Engineer: What surface of the target does this antibody Fv cover?

Analyst: The target is an MSP domain-containing protein from Flavipsychrobacter stenotrophus, possibly a single domain of it. The Fv covers a face of strands and neighbouring loops, where charged and nonpolar side chains mingle. All structures and outcomes here come from structure prediction, with no binding measured.

Engineer: The target sequence is: MSNSIPQVKLANVDSAHTTFATILTNPRLTTGLPNCKVTEFTISFTIKDGKTFGPYPTHGNMLTDEQKIVLKNIRNEHVRILVERINIRCDEQDFQPKNIVLDF

The starting Fv is: VH: EVQLLESGPELVRLGASVKVSCKASGYTFTDNHMYWVKQSHGKSLEWIGYINPYLDRTSYNQKFKGKATLTVDKSSSTAFMHLNSLTSEDSAVYYCARDLLSPSSGKIEGYWGQGTSVTVSS VL: DIVMTQAAPSVPVTPGESVSISCRSSKSLDELETVTYLYWFLQRPGQSPQLLIYRASNRASGVPDRFSGSGSGTAFTLRISKVEAEDVGVYYCMQDYSRQLTFGGGTKLDVK

Predicted starting complex, target first:
Amino acid sequence: MSNSIPQVKLANVDSAHTTFATILTNPRLTTGLPNCKVTEFTISFTIKDGKTFGPYPTHGNMLTDEQKIVLKNIRNEHVRILVERINIRCDEQDFQPKNIVLDF
Amino acid sequence: EVQLLESGPELVRLGASVKVSCKASGYTFTDNHMYWVKQSHGKSLEWIGYINPYLDRTSYNQKFKGKATLTVDKSSSTAFMHLNSLTSEDSAVYYCARDLLSPSSGKIEGYWGQGTSVTVSS
Amino acid sequence: DIVMTQAAPSVPVTPGESVSISCRSSKSLDELETVTYLYWFLQRPGQSPQLLIYRASNRASGVPDRFSGSGSGTAFTLRISKVEAEDVGVYYCMQDYSRQLTFGGGTKLDVK
Repeated sequence: MSNSIPQVKLANVDSAHTTFATILTNPRLTTGLPNCKVTEFTISFTIKDGKTFGPYPTHGNMLTDEQKIVLKNIRNEHVRILVERINIRCDEQDFQPKNIVLDF
Repeated sequence: EVQLLESGPELVRLGASVKVSCKASGYTFTDNHMYWVKQSHGKSLEWIGYINPYLDRTSYNQKFKGKATLTVDKSSSTAFMHLNSLTSEDSAVYYCARDLLSPSSGKIEGYWGQGTSVTVSS
Repeated sequence: DIVMTQAAPSVPVTPGESVSISCRSSKSLDELETVTYLYWFLQRPGQSPQLLIYRASNRASGVPDRFSGSGSGTAFTLRISKVEAEDVGVYYCMQDYSRQLTFGGGTKLDVK
């Protein structure tokens, strides 16, 4: 359907590995294109024991205060972040980019 | 307590249109997508589409594009499904169902309307 | 579209016994070993569907412990231990991997 859906990034991270500080400093999803906005996403955090926080459906492009608190409380764990059900709107069209998986 | 109350049964003629309503209560209507599901007699469930009532954004099963139109009225917390150009294959029970993922509860819960029977007569 | 197949249209069971219901998908429902997008619903006679299991193995709120889900990839199982009379109905699997949701054909649990 789309030959080139814009890439979405959390905290502008280019790789699958990052840091807690990087995420908390820039807790938003971006497309890198001025005509595209992230309008919704769902985020969850999984720690080594297999415990998962979320999934948290979210309006807009920013982690909520509650989600940031969860992340702060597990900052010393190895955390896998899944961002799914992402919608971007480019002008008046919606696109569903691939999920994001990050570790810290 | 979350409730989804659908409109009553519909008997309609071939080629006509029908609009099914789903009134939500017990939660913030704009927090969750609203799904619509078709069940023909004696058959499985088919997803029709969903609407994000916060953004008025829809997503449709390709099979139902052009057949179904999903809308919401935020002021009445009501979702609607409009079916056009009815044929006998549209005779079914139609459910509204709230998205399983809710930001307000932290729980994974399924809430469905009671179903609306649509019968298309010749 | 991802095709969901429930090979058994019905399964007989006696109250107090255990039963397993199978579901296959035409494509893996796993996302990088993070999540499996497989769901189970029960539709009791004359009622709307009820969520039992989400993401392959997690019970929804209020669902009794006798219901358990397992599986990954393309093959999934719902197990009901110590079946009760209220468990009668049709069980459906569903996938949400493709954002084009599809259901299995259903398996009727025929409780004696």

Numbering runs sequentially along each chain. HC and LC mark the binder's heavy and light chains, and unmarked residues are the target's. What about HC R57->S/LC Y37->F?

Analyst: HC R57, in CDR-H2, forms a salt bridge with E40 and rests against N87 and D94. LC Y37, in CDR-L1, hydrogen-bonds to E84. The mutant scores far below the start, with no reliable placement on the target. Both mutations remove a polar group facing an acid, so either could be responsible. The start remains the working design.

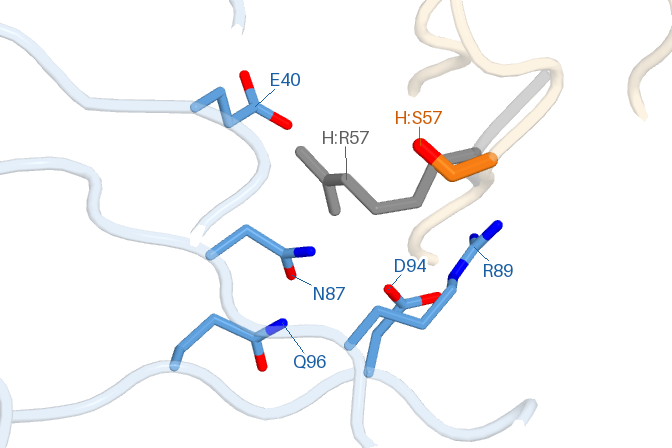
HC R57->S overlaid on the earlier pose near E40, N87 and D94, with the old side chain gray, the new one orange and target residues blue. These views use one predicted model apiece and draw its polar contacts as dashes; only those that persist from model to model count as bonds in the text.

Engineer: And HC I108->L/LC E31->D?

Analyst: HC I108, in CDR-H3, lies against P55, and LC E31 against N99. Predicted affinity decreases sharply, and the binding mode becomes uncertain. Shape or reach may matter, but the contacts don't explain so large a loss from conservative changes.

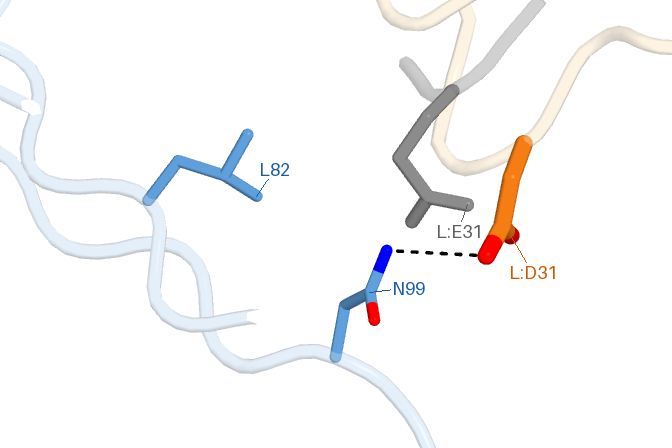
LC E31->D with target L82 and N99.

Engineer: How does HC H33->K/HC L101->V/LC E31->S/LC D96->Y fare?

Analyst: HC H33, in CDR-H1, hydrogen-bonds to E40, and LC E31 touches N99. At R85, HC L101 supplies nonpolar contact and LC D96, in CDR-L3, a salt bridge. The mutant is far inferior by the score and has no dependable pose. Removing an acid from beside R85 is one plausible cause among several.

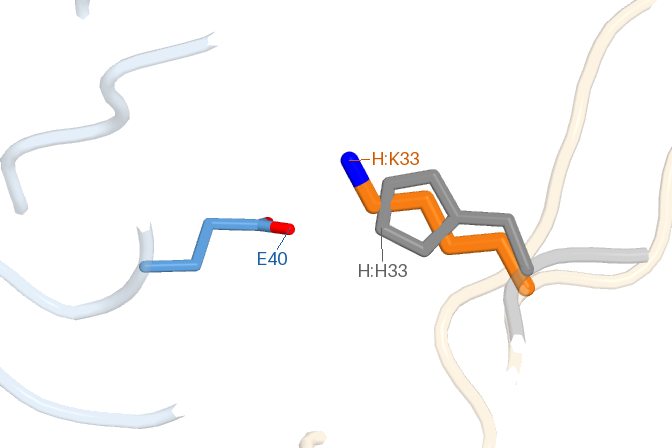
HC H33->K overlaid on the earlier pose beside target E40.

Engineer: What happens with HC T30->I/LC R55->Y?

Analyst: HC T30 makes a backbone hydrogen bond to H59, and LC R55, in CDR-L2, pairs with E84. The predicted effect is strongly negative, leaving the docking unresolved. Isoleucine retains the backbone groups whereas tyrosine gives up the charge, so the salt bridge is the likelier loss.

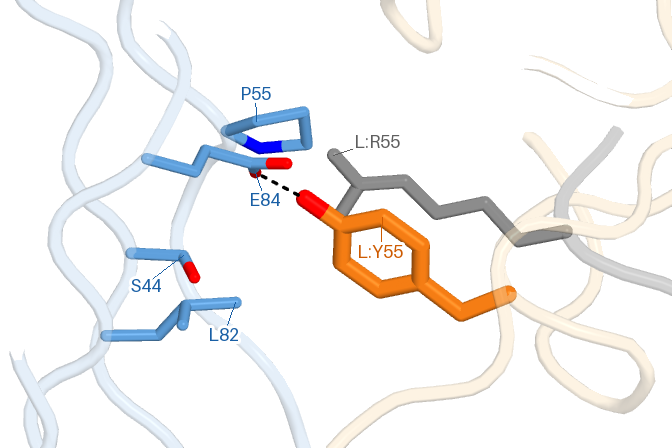
LC R55->Y with target P55, L82 and E84.

Engineer: Take HC L55->R/LC L32->Y next.

Analyst: HC L55 leans on T39, and LC L32 on V101. This mutant scores below the working design, and its position is uncertain. Larger, more polar side chains may fit these small neighbours poorly. The start still stands.

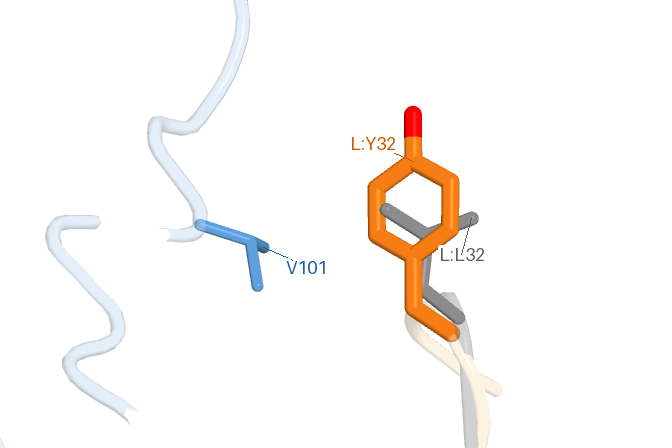
LC L32->Y beside target V101.

Engineer: What about HC L101->Y/HC S104->R?

Analyst: Both are in CDR-H3, where HC L101 touches R85 and HC S104 has no lasting contact. Predicted affinity increases greatly. HC Y101 keeps R85 and extends to P55 and P57, while HC R104 stays clear of the target and LC R99 comes away from Q96. Aromatic rings sit well against proline and arginine, which suggests the tyrosine matters more, though it is not tested alone. This becomes the working design.

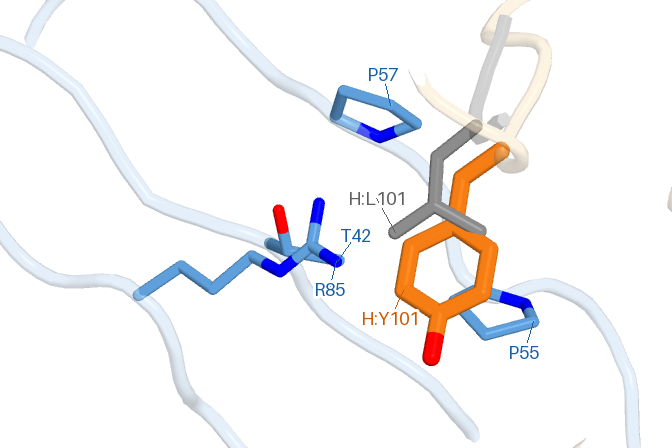
HC L101->Y among target T42, P55, P57 and R85.

Engineer: On that background, what does HC R57->S/LC R99->I do?

Analyst: HC R57 still bridges to E40 and touches N87 and D94. LC R99 lies against R85 despite their like charges. The mutant is predicted to destabilize the complex severely, and no trustworthy pose emerges. Any relief of repulsion is apparently outweighed. Serine at HC 57 again accompanies a large loss, though again with another mutation.

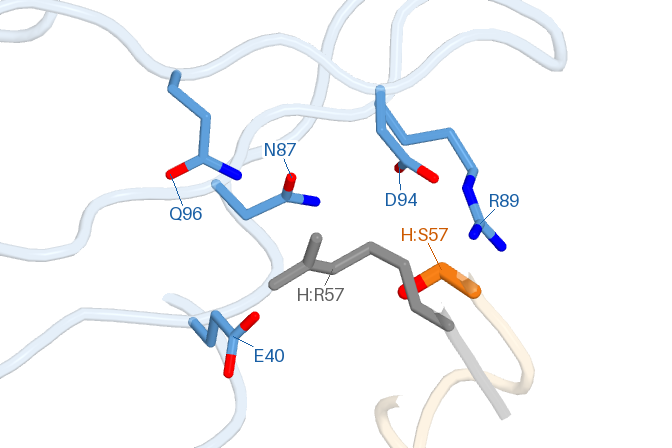
HC R57->S near target E40, N87 and D94.

Engineer: And HC N52->L/HC D99->Y?

Analyst: HC N52 hydrogen-bonds to E40, and HC D99 forms a salt bridge with R85. The pair scores far below the working design, without a settled orientation. Leucine cannot donate that bond and tyrosine is uncharged, so both target charges probably lose a partner.

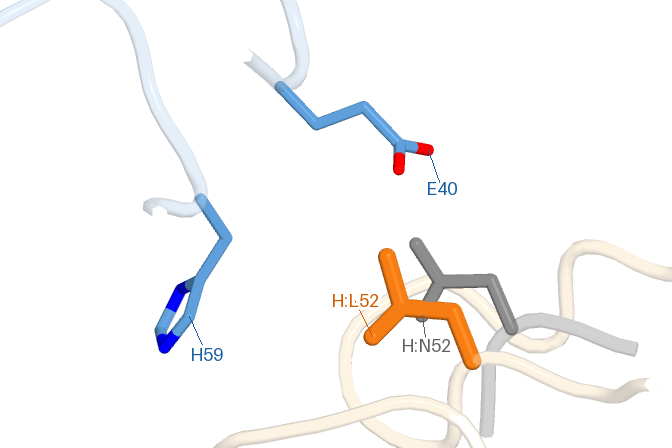
HC N52->L with target E40 and H59.

Engineer: How about HC S102->L/LC R55->W?

Analyst: HC S102 only grazes P55 and P57, while LC R55 pairs with E84. Predicted affinity decreases steeply, and the Fv cannot be placed reliably. As with tyrosine earlier, an aromatic ring may be a poor substitute for the charge facing E84, although the leucine could contribute.

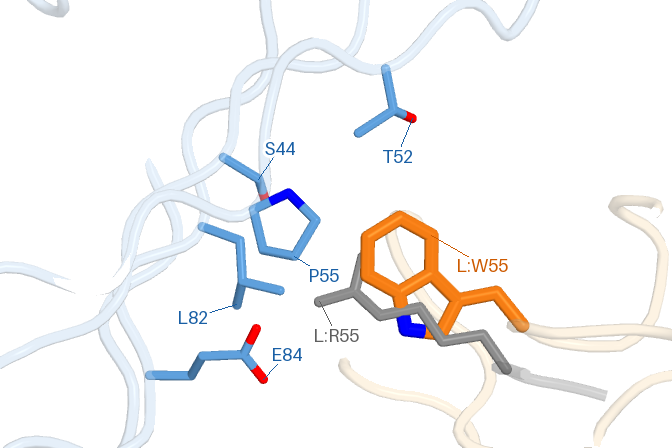
LC R55->W with target P55, L82 and E84.

Engineer: What comes of HC H33->Q/LC T34->Y?

Analyst: HC H33 bonds to E40, and LC T34 rests on R80 and L82. The mutant is inferior by the score. Yet HC Q33 keeps the bond, and LC Y34 keeps its neighbours while adding V101 and a hydrogen bond to T46. HC Y101 also gains T42, and HC I108 gains P55. These contacts don't account for the decline, and neither mutation is kept.

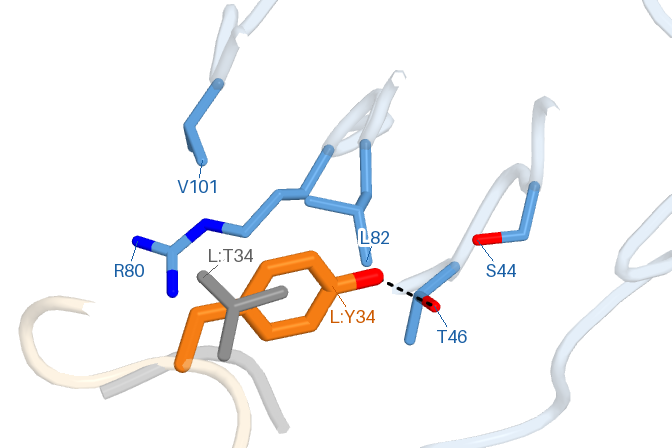
LC T34->Y among target T46, R80, L82 and V101.

Engineer: Consider LC L32->S/LC E33->D/LC T34->L/LC S98->T.

Analyst: In CDR-L1, LC L32 touches V101, LC E33 brushes R80, and LC T34 meets R80 and L82. LC S98 has no regular contact. The predicted effect is positive. LC S32 now hydrogen-bonds to R80, LC D33 forms a salt bridge with it, and LC L34 nestles against T46, R80 and V101. LC T98 stays off the target.

Elsewhere, LC E31 replaces LC Y37 in bonding to N99, and HC Y101 and HC I108 pick up T42 and P55. The loop seems to suit R80 better, offering polar groups to its charged tip and leucine to its stem. The whole set enters the working design, with no single mutation credited.

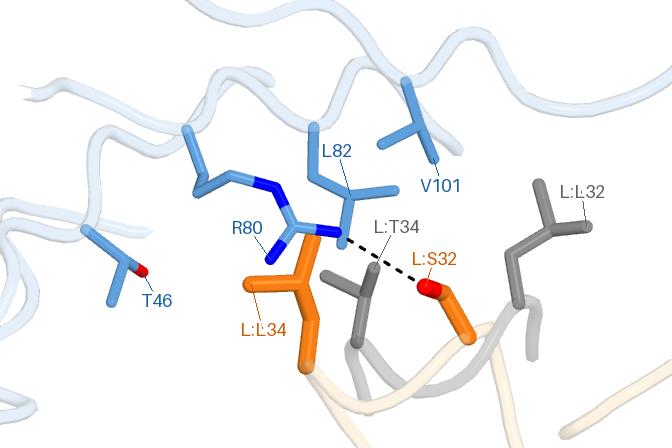
LC T34->L/LC L32->S with target T46, R80, L82 and V101.

Engineer: What about HC G110->A/LC Q100->P?

Analyst: These sit in CDR-H3 and CDR-L3, and neither keeps contact with the target. The mutant scores above the working design and replaces it. The new residues make no steady contact either. HC R57 leaves E40 and N87 for a salt bridge with D94, beside the like-charged R89, and HC T30 loses its bond to H59. Alanine and proline restrict the backbone and might steady the loops, but the contacts offer no clear explanation.

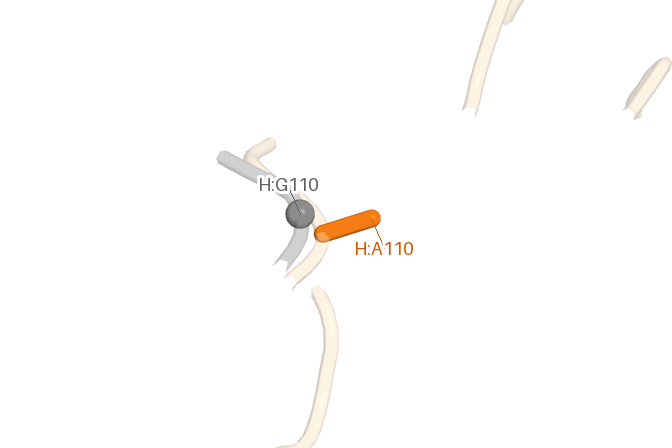
HC G110->A, with no target residue near enough to draw.

Engineer: And HC Y35->M/HC D99->Y/HC G106->S/LC D33->E?

Analyst: HC Y35 skims R85, and HC G106 skims G54, P55 and Y56. HC D99 pairs with R85, and LC D33 with R80. The predicted effect is heavily negative. HC Y99 touches and hydrogen-bonds to R85 and HC S106 meets G54, but HC M35 and LC E33 make no lasting contact. HC Y101 loses a hydrogen bond to E84. LC S32 trades its bond to R80 for a backbone one and touches V101, while HC T30 regains H59. The lost salt bridges are the likeliest cause, suggesting that even an acid needs the proper length.

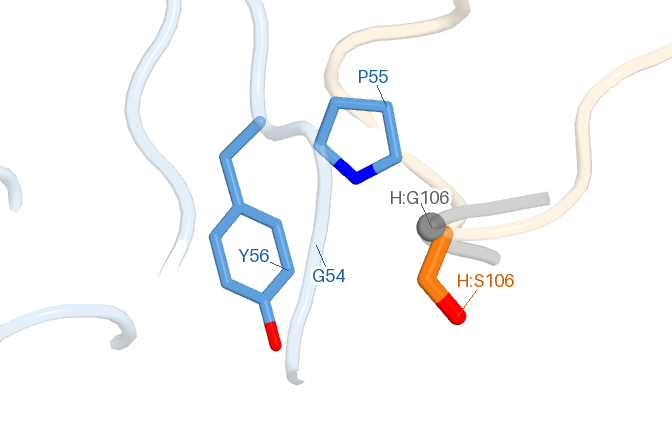
HC G106->S beside target G54, P55 and Y56.

Engineer: How does LC S32->T/LC Y37->R turn out?

Analyst: LC S32 bonds to R80, while LC Y37 now bonds to both E84 and N99 and lies against E84. The mutant is far inferior by the score, with its docking in doubt. Arginine could pair with E84 in principle, but it may crowd LC R55 or be repelled by R85. The threonine cannot be excluded.

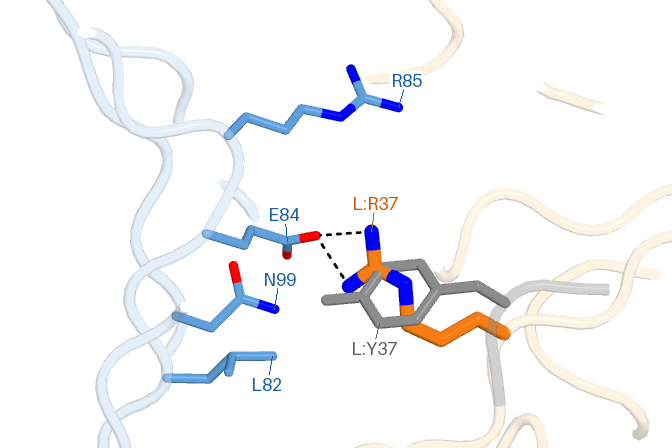
LC Y37->R with target E84, R85 and N99.

Engineer: What of HC R57->K/HC Y101->R/LC Y97->F/LC R99->D?

Analyst: HC R57 pairs with D94 beside R89. HC Y101 spans T42, P55, P57, E84 and R85, bonding to E84. LC Y97 grazes N99, and LC R99 now bonds to N87 and Q96. Predicted affinity decreases greatly. HC K57 touches D94 without a salt bridge, and HC R101 keeps the prolines but brings positive charge near R85. LC F97 and LC D99 lose steady contact, though HC T30 recovers H59. Repulsion and lost polar bonds probably combine.

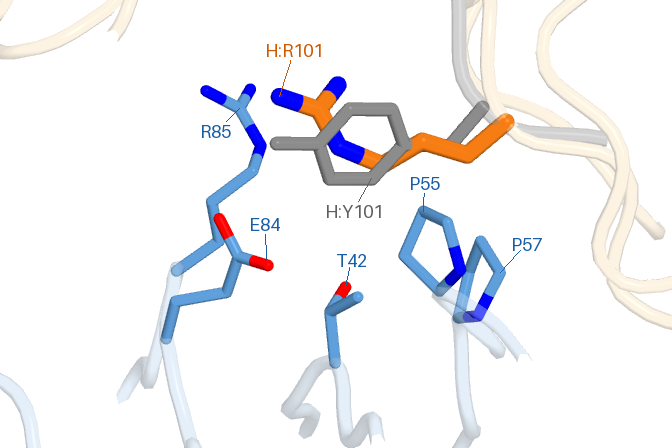
HC Y101->R among target P55, P57, E84 and R85.

Engineer: And HC Y54->R/LC Y37->R?

Analyst: HC Y54 lies against H59, and LC Y37 bonds to E84 and N99. This is predicted to destabilize the complex greatly, with no credible placement. Arginine at LC 37 again accompanies a large loss, which hints that the site prefers tyrosine, though losing the ring against H59 may also count.

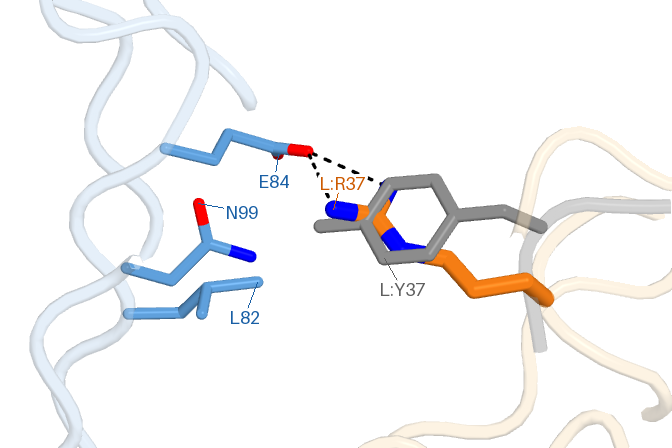
LC Y37->R with target L82, E84 and N99.

Engineer: Which design is best overall?

Analyst: The one carrying HC L101->Y/HC S104->R/HC G110->A/LC L32->S/LC E33->D/LC T34->L/LC S98->T/LC Q100->P. It scores far above the start, and its interface is predicted with confidence.

Its sequence is: VH: EVQLLESGPELVRLGASVKVSCKASGYTFTDNHMYWVKQSHGKSLEWIGYINPYLDRTSYNQKFKGKATLTVDKSSSTAFMHLNSLTSEDSAVYYCARDLYSPRSGKIEAYWGQGTSVTVSS VL: DIVMTQAAPSVPVTPGESVSISCRSSKSLDESDLVTYLYWFLQRPGQSPQLLIYRASNRASGVPDRFSGSGSGTAFTLRISKVEAEDVGVYYCMQDYTRPLTFGGGTKLDVK

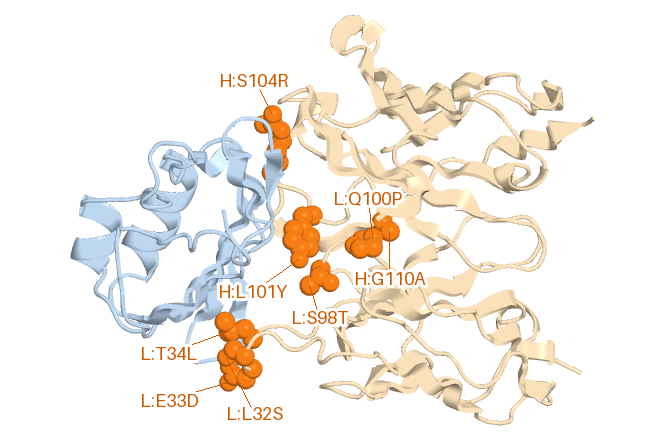
The whole final complex, with the target pale blue, the binder pale orange and side chains that differ from the start as orange spheres.

Engineer: So what does this target want from a binder?

Analyst: The predictions favor matched partners for its charges. R85 takes aspartates at HC 99 and LC 96, E84 takes LC R55 and LC Y37, and R80 takes the short LC S32 and LC D33. E40 has hydrogen-bond donors at HC 33 and HC 52, while HC R57 reaches D94 and LC R99 bonds to N87 and Q96. They also favor tyrosine at HC 101 across P55, P57 and R85, and leucine at LC 34 by T46 and V101.

They disfavor trading salt bridges for aromatic rings, putting arginine at HC 101 or LC 37, and assuming that conservative swaps or extra contacts are harmless. Since mutations always come in groups, each single-position preference remains an inference.